# Reading a nanobody interface on decarboxylase claH

The starting design is a 118-residue nanobody modelled against a mostly helical surface of decarboxylase claH from Passalora fulva. All structures and outcomes here are computed predictions, and none has been tested by experiment.

Target sequence: MATATTTTATESPSNSGRRQARYLCLTILGYRKPGMSEEDYRNHMVNVSAPLTKDLMVKYGVKRWTQIHNQSETKALMSQLFDPQMCNLADYDCFSQVVFENIEDYKRMKQDPWYKKHLVGDHENFADTKRSQMTIGWVEEFVRDGQVVEGFKG

Starting nanobody: EVQLVESGGGVVQPGGSLRLSCAASGFTLSSYTMYWYRQAAGIERELIATIFRSGNALYVDSVKGRFTISRDNSENTMYLQMNSLRAEDTGLYYCARDGDKDPPDLYWGQGTLVTVSS

Folding the sequences together gives this model.
Amino acid sequence: MATATTTTATESPSNSGRRQARYLCLTILGYRKPGMSEEDYRNHMVNVSAPLTKDLMVKYGVKRWTQIHNQSETKALMSQLFDPQMCNLADYDCFSQVVFENIEDYKRMKQDPWYKKHLVGDHENFADTKRSQMTIGWVEEFVRDGQVVEGFKG
Amino acid sequence: EVQLVESGGGVVQPGGSLRLSCAASGFTLSSYTMYWYRQAAGIERELIATIFRSGNALYVDSVKGRFTISRDNSENTMYLQMNSLRAEDTGLYYCARDGDKDPPDLYWGQGTLVTVSS
């Protein structure tokens, strides 16, 4: 095994920023609310919810927040990538991914006065919360902006 | 020592305007998320507006379009411009600074009274 120990932690009092941080990604695999069009779903997430949320995420150290909207026109592109060995297509409407260094910062964000006032329950306005799923996992990044990278650097 | 002093409250007729000030001392205002809250008689304090370090502001629906939060960093002062005032806007208005603890324990001013009545 050619591995060096992969350690992602910030533990030094000086915190010079030289240590390789290890990043978590919370992924919401979303289905839109029954009866909601894909455009209304996207508009709410991008033009209503995100403007209320993105500054708060920056406040609590979120390193990246992205959404992938799987709409009818992009789903149609899958026919151009047909692979008989991998032909099971997922039907989620959106992948929303939040990358952060530690779970405590994310938990602290959920206790922020703005979060508690406005964002608790916002998912009920656009999401089928009974079908939507969540995962949390470690981030590995190999190419960014057309360049090979040595992992995610926040 | 962190201090927040609100001023500018008073009695105003419905449809009128009022500008509240929050003078900060003991810290640099633009380095913290700042808040406006209000409290009507017999009701819990209600968060109504937030300004982030970036200068971006967010408002609750009941005041959006009528109230504007701003800051003057050279004067270390935050403002709340209140237009088209309504009777239900009557209350004690507080500015607050984001806290350092988990869960957050905000730093509060003393409040300034706004009365909207004929």

Numbering runs sequentially along each chain, without an antibody scheme. The nanobody's CDR1 meets target K59 through T33 and Y35, while CDR2 lies across target L52, D55, L56 and W114. Framework residues L47 and V60 together cover target P113, W114, K117 and H118. CDR3 reaches target R108 and Q111, and its D98 forms a salt bridge with target K59.

Each variant is compared with the parent sequence, meaning the best design so far. Mutations always refer to the binder.

## 1. K101->P

With K101->P in CDR3, binding is expected to increase relative to the parent sequence. The lysine has no steady target contact, and the proline only grazes target R108. So light a touch explains little, though removing a positive charge near an arginine may help. The mutation is carried forward.

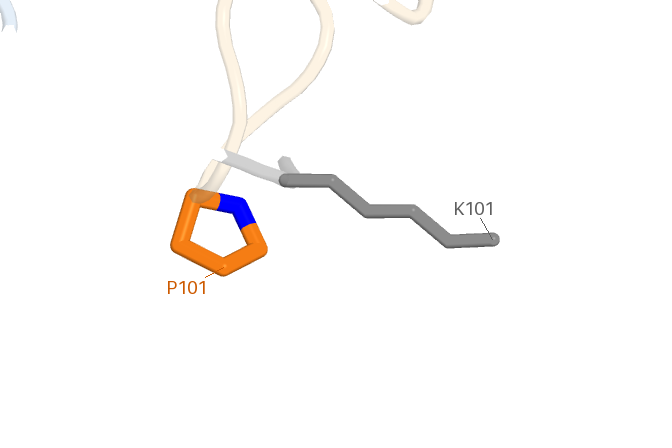
K101->P, with the old side chain gray and the new one orange; target residues, blue in other close-ups, are too distant to appear. The close-ups each come from a single predicted structure, whose polar contacts are dashed; some don't hold up in repeat predictions, and the text doesn't count them.

## 2. F52->Y

According to the prediction, F52->Y makes the binder far worse at holding the target. In CDR2, the phenylalanine rests against target D55 and L56, whereas the tyrosine variant cannot be placed reliably. Tyrosine adds only a hydroxyl, so the site may lack room or a hydrogen-bond partner for it. F52 stays.

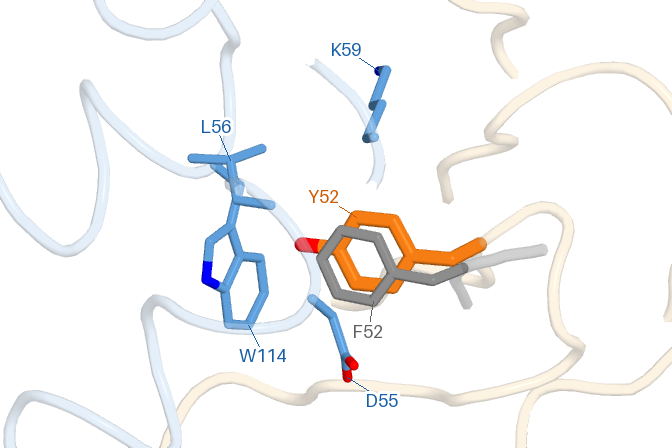
F52->Y beside target D55, L56, K59 and W114.

## 3. T33->E

With T33->E, the modelled association deteriorates sharply. The CDR1 threonine lies against target K59, and although glutamate could in principle pair with that lysine, no dependable pose emerges. Binder D98 already engages the lysine and sits near target D112, so another carboxylate may overload the area with negative charge. T33 is retained.

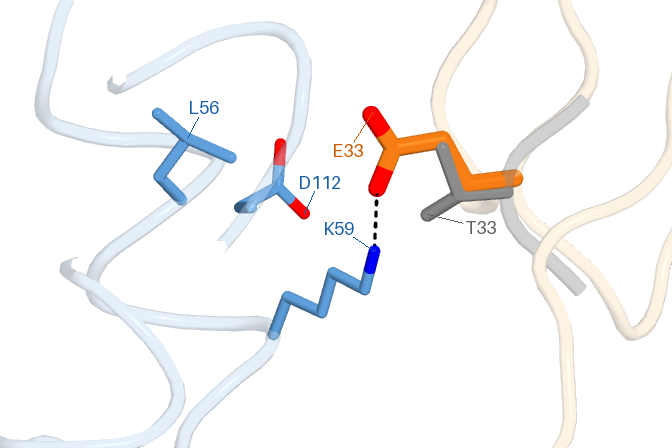
T33->E with target L56, K59 and D112.

## 4. N56->H

The interaction made by the N56->H variant is predicted to keep about the strength of the parent's. Both side chains at this CDR2 position touch target D55 and hydrogen-bond to it, so histidine appears to do the same job. A backbone hydrogen bond also forms between binder P101 and target R108, without evident benefit. The parent keeps N56.

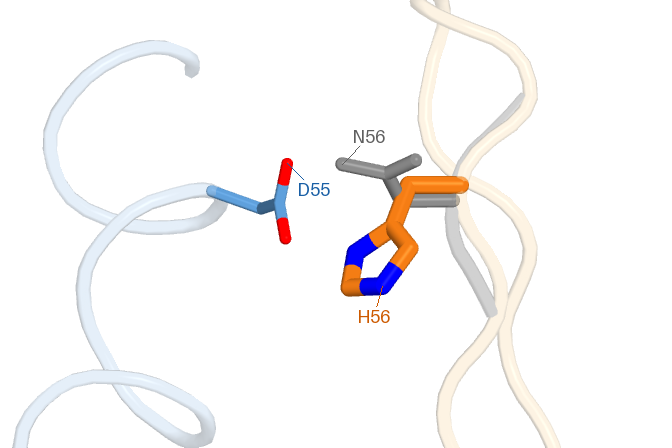
N56->H next to target D55.

## 5. P103->Y

P103->Y likely disfavors complex formation, according to the model. In the parent, this CDR3 proline nestles against target Y60 and R108, but tyrosine finds no steady partner. Binder P101 gains contact with target R108, while binder T50 and L58 lose theirs with target W114 and L52, respectively. Proline's rigid ring may hold the loop in a shape that seats the whole nanobody. P103 stays.

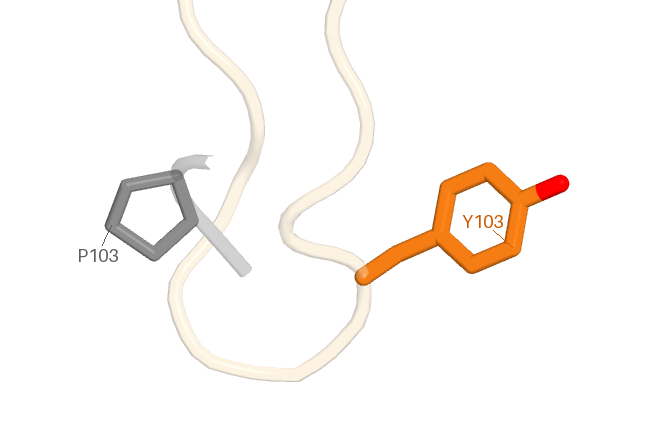
P103->Y, with the old binder laid onto the new pose and no target residue near enough to draw.

## 6. Y35->E and L58->Y

Once Y35->E and L58->Y are combined, binding is expected to fall far below that of the parent sequence. In the parent, Y35 hydrogen-bonds to target K59 and D112 and leans on target P113, while L58 contacts target L52 and W114. The variant has no trustworthy pose. Glutamate may be repelled by target D112, and tyrosine may crowd the leucine's site, but their effects cannot be separated. Neither is kept.

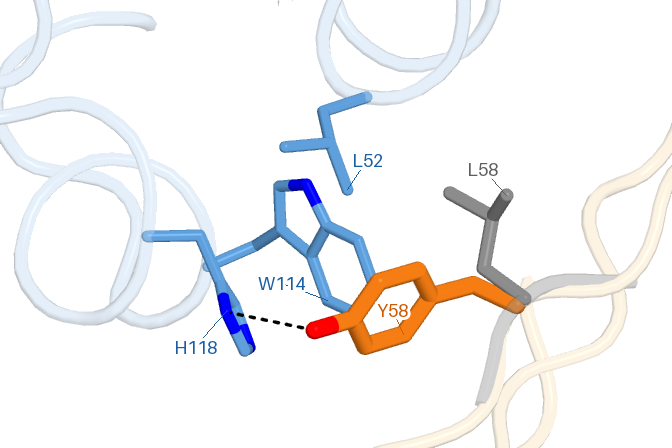
L58->Y near target L52, W114 and H118, with the old binder laid onto the new pose.

## 7. L58->M

L58->M is predicted to make the binder much worse at holding the target. Leucine's fit against target L52 and W114 gives way to a complex that cannot be modelled with confidence. Methionine is also hydrophobic, but longer, unbranched and more flexible, which suggests that this site selects for shape as well as hydrophobicity. L58 remains.

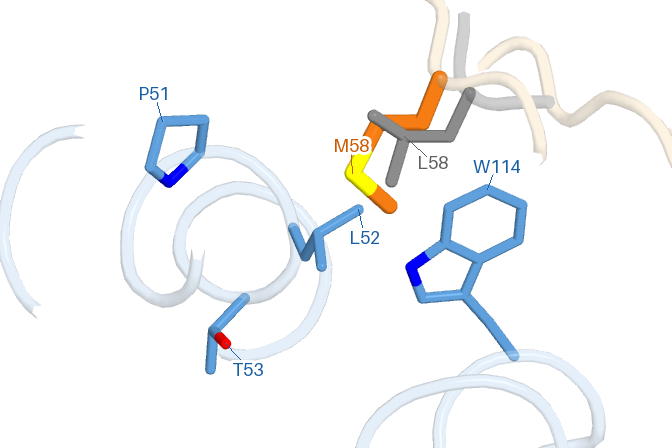
L58->M among target P51, L52, T53 and W114.

## 8. Y35->L

With Y35->L, the computed association weakens. Leucine makes no steady contact, giving up the tyrosine's hydrogen bonds to target K59 and D112 and its packing against target P113. Binder T50 and V60 gain interactions with target W114, but binder T33, V60 and P103 lose contact with target K59, H118 and Y60, respectively. The position probably needs tyrosine's reach and hydroxyl, and Y35 is retained.

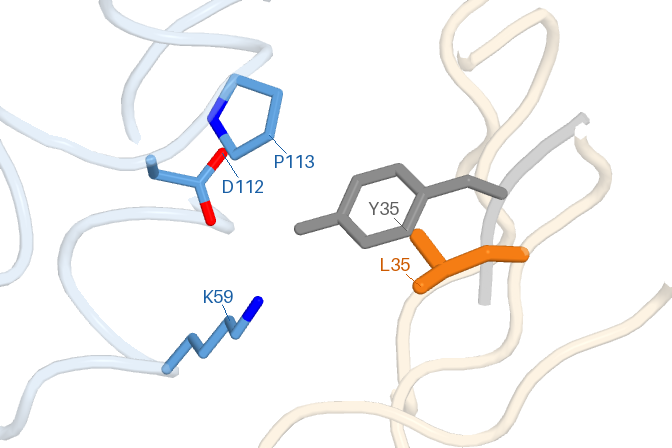
Y35->L with target K59, D112 and P113.

## 9. P101->Y and P104->E

The variant carrying P101->Y and P104->E gains predicted binding strength over the parent sequence. Where P101 only brushes target R108, Y101 packs against it and hydrogen-bonds to it through the backbone. Binder E104 preserves the proline's contact with target Q111 and adds a salt bridge to target K116, while binder P103 now also touches target D112.

An aromatic ring beside arginine and a carboxylate beside lysine are both plausible gains, but neither is tested alone. Both mutations enter the parent sequence.

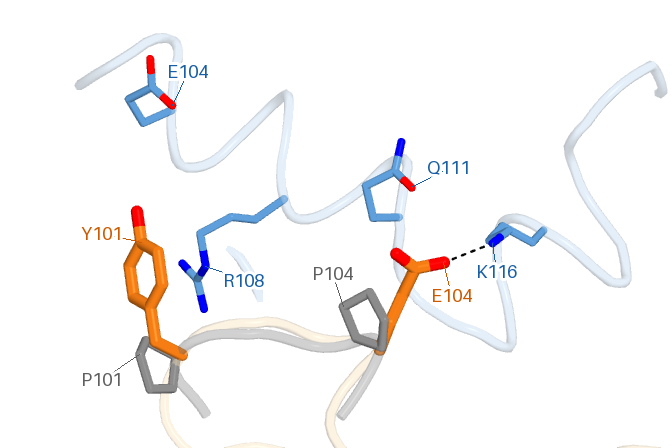
P101->Y and P104->E with the target's E104, R108, Q111 and K116.

## 10. A57->T

A57->T is expected to disfavor complex formation. Neither residue at this CDR2 position steadily touches the target, so direct contacts do not explain the result. Elsewhere, binder Y35 loses its hydrogen bond to target D112 and its contact with target P113, and binder T50 leaves target W114. The branched threonine may disturb how the binder sits. A57 stays.

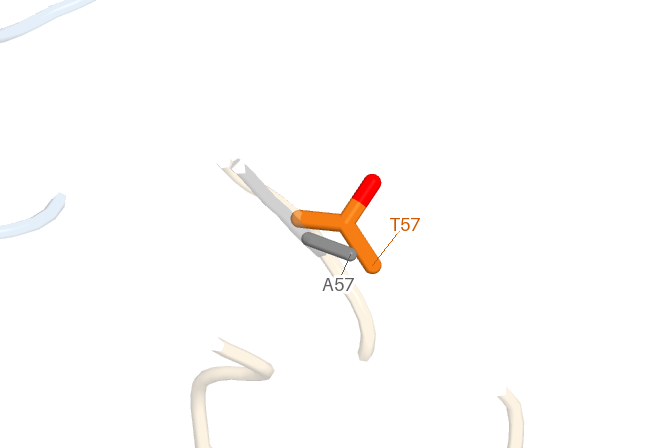
A57->T, with no target residue close enough to draw.

## 11. F52->N and L58->K

With F52->N and L58->K together, binding is expected to drop steeply relative to the parent sequence. In the current parent, F52 contacts target D55, L56 and K59, and L58 rests on target W114. The variant yields no reliable arrangement. Replacing two hydrophobic side chains with polar ones probably undermines CDR2's packing, though each mutation's share is unknown. Both are discarded.

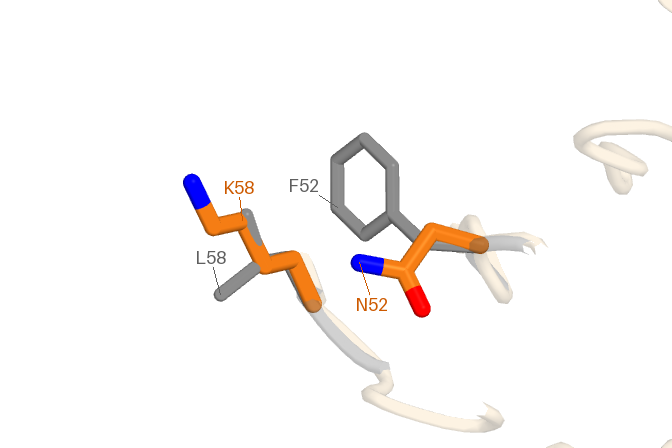
F52->N and L58->K, with the old binder laid onto the new pose and no target residue in drawing range.

## 12. L58->F

According to the prediction, L58->F leaves the binder far less able to hold the target. Leucine sits against target W114, and although phenylalanine might seem a natural partner for tryptophan, the variant's placement is uncertain. As with methionine, hydrophobicity appears insufficient, and the flat, bulky ring may not fit. L58 is retained.

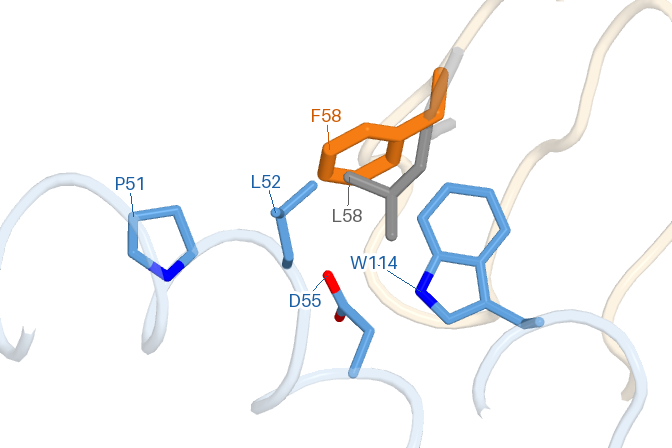
L58->F beside target P51, L52, D55 and W114.

## 13. T50->L

With T50->L, the modelled association seems to improve slightly. Both residues at this CDR2 position contact target W114, but leucine offers its indole ring more nonpolar surface, which may account for the small gain. Binder E104 meanwhile loses its contact with target Q111. The mutation is carried forward.

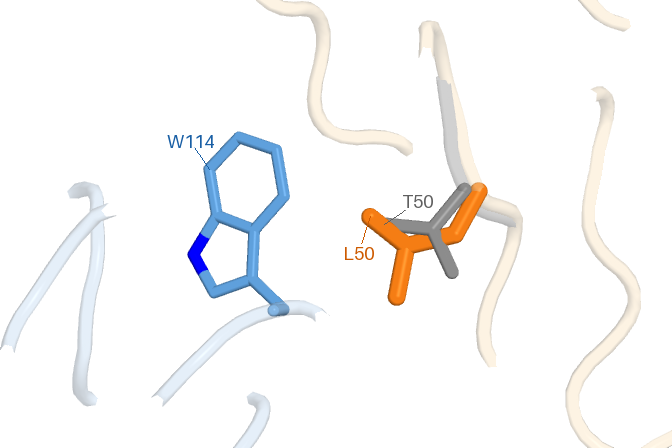
T50->L against target W114.

## 14. N56->R and L58->V

The variant with N56->R and L58->V loses predicted binding strength against the parent sequence. Arginine still touches target D55 and replaces asparagine's hydrogen bond with a salt bridge, but it also brings positive charge close to target K54. Valine keeps contact with target W114. Elsewhere, binder E104 gains packing against target K116, and binder Y35 loses its hydrogen bond to target D112. Charge repulsion, a looser fit from the shorter valine, or both could be responsible. Neither mutation is kept.

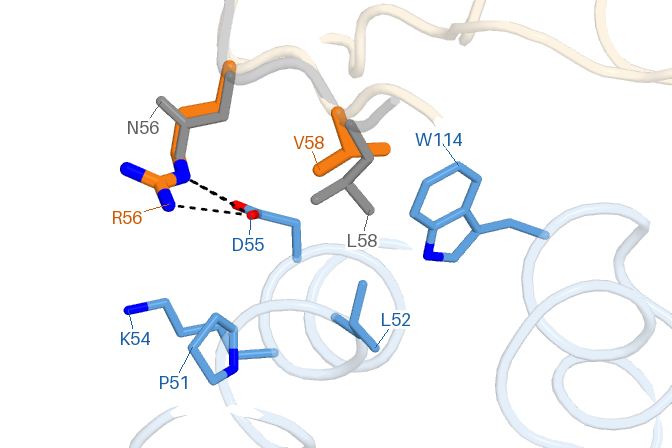
N56->R and L58->V with target P51, L52, K54, D55 and W114.

## What this target wants from a binder

The best design is variant 13, which differs from the start by T50->L, K101->Y and P104->E. It is predicted to bind far better than the starting nanobody, with a confidently modelled interface.

Final sequence: EVQLVESGGGVVQPGGSLRLSCAASGFTLSSYTMYWYRQAAGIERELIALIFRSGNALYVDSVKGRFTISRDNSENTMYLQMNSLRAEDTGLYYCARDGDYDPEDLYWGQGTLVTVSS

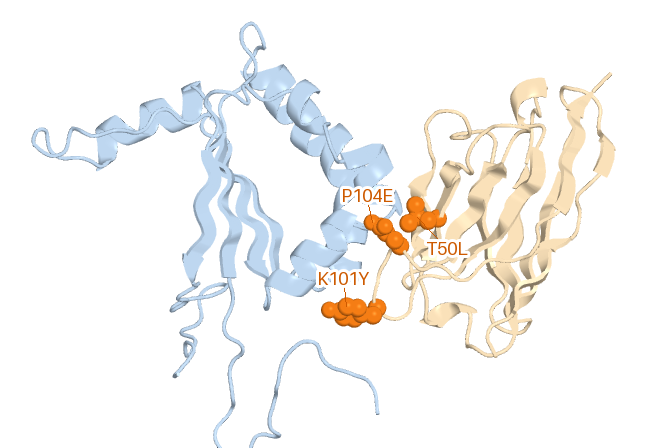
The final complex, with the target pale blue, the binder pale orange and the side chains changed from the start as orange spheres.

The predictions favor closely fitted hydrophobic side chains: binder L47, L50 and L58 around target W114, and binder F52 against target D55, L56 and K59. Polar contacts accompany them, with binder Y35 bridging target K59 and D112, binder D98 pairing with target K59, and asparagine or histidine at binder position 56 hydrogen-bonding to target D55. In CDR3, they favor keeping P103 and combining Y101 with E104, which meet target R108 and K116, respectively.

They disfavor even modest changes such as F52->Y and L58->M, along with phenylalanine at binder position 58, glutamate at 33, leucine at 35, threonine at 57 and tyrosine at 103. A nearby opposite charge is not enough reason to add a charged residue, since the predicted benefit appears to depend on the other charges and the space around it.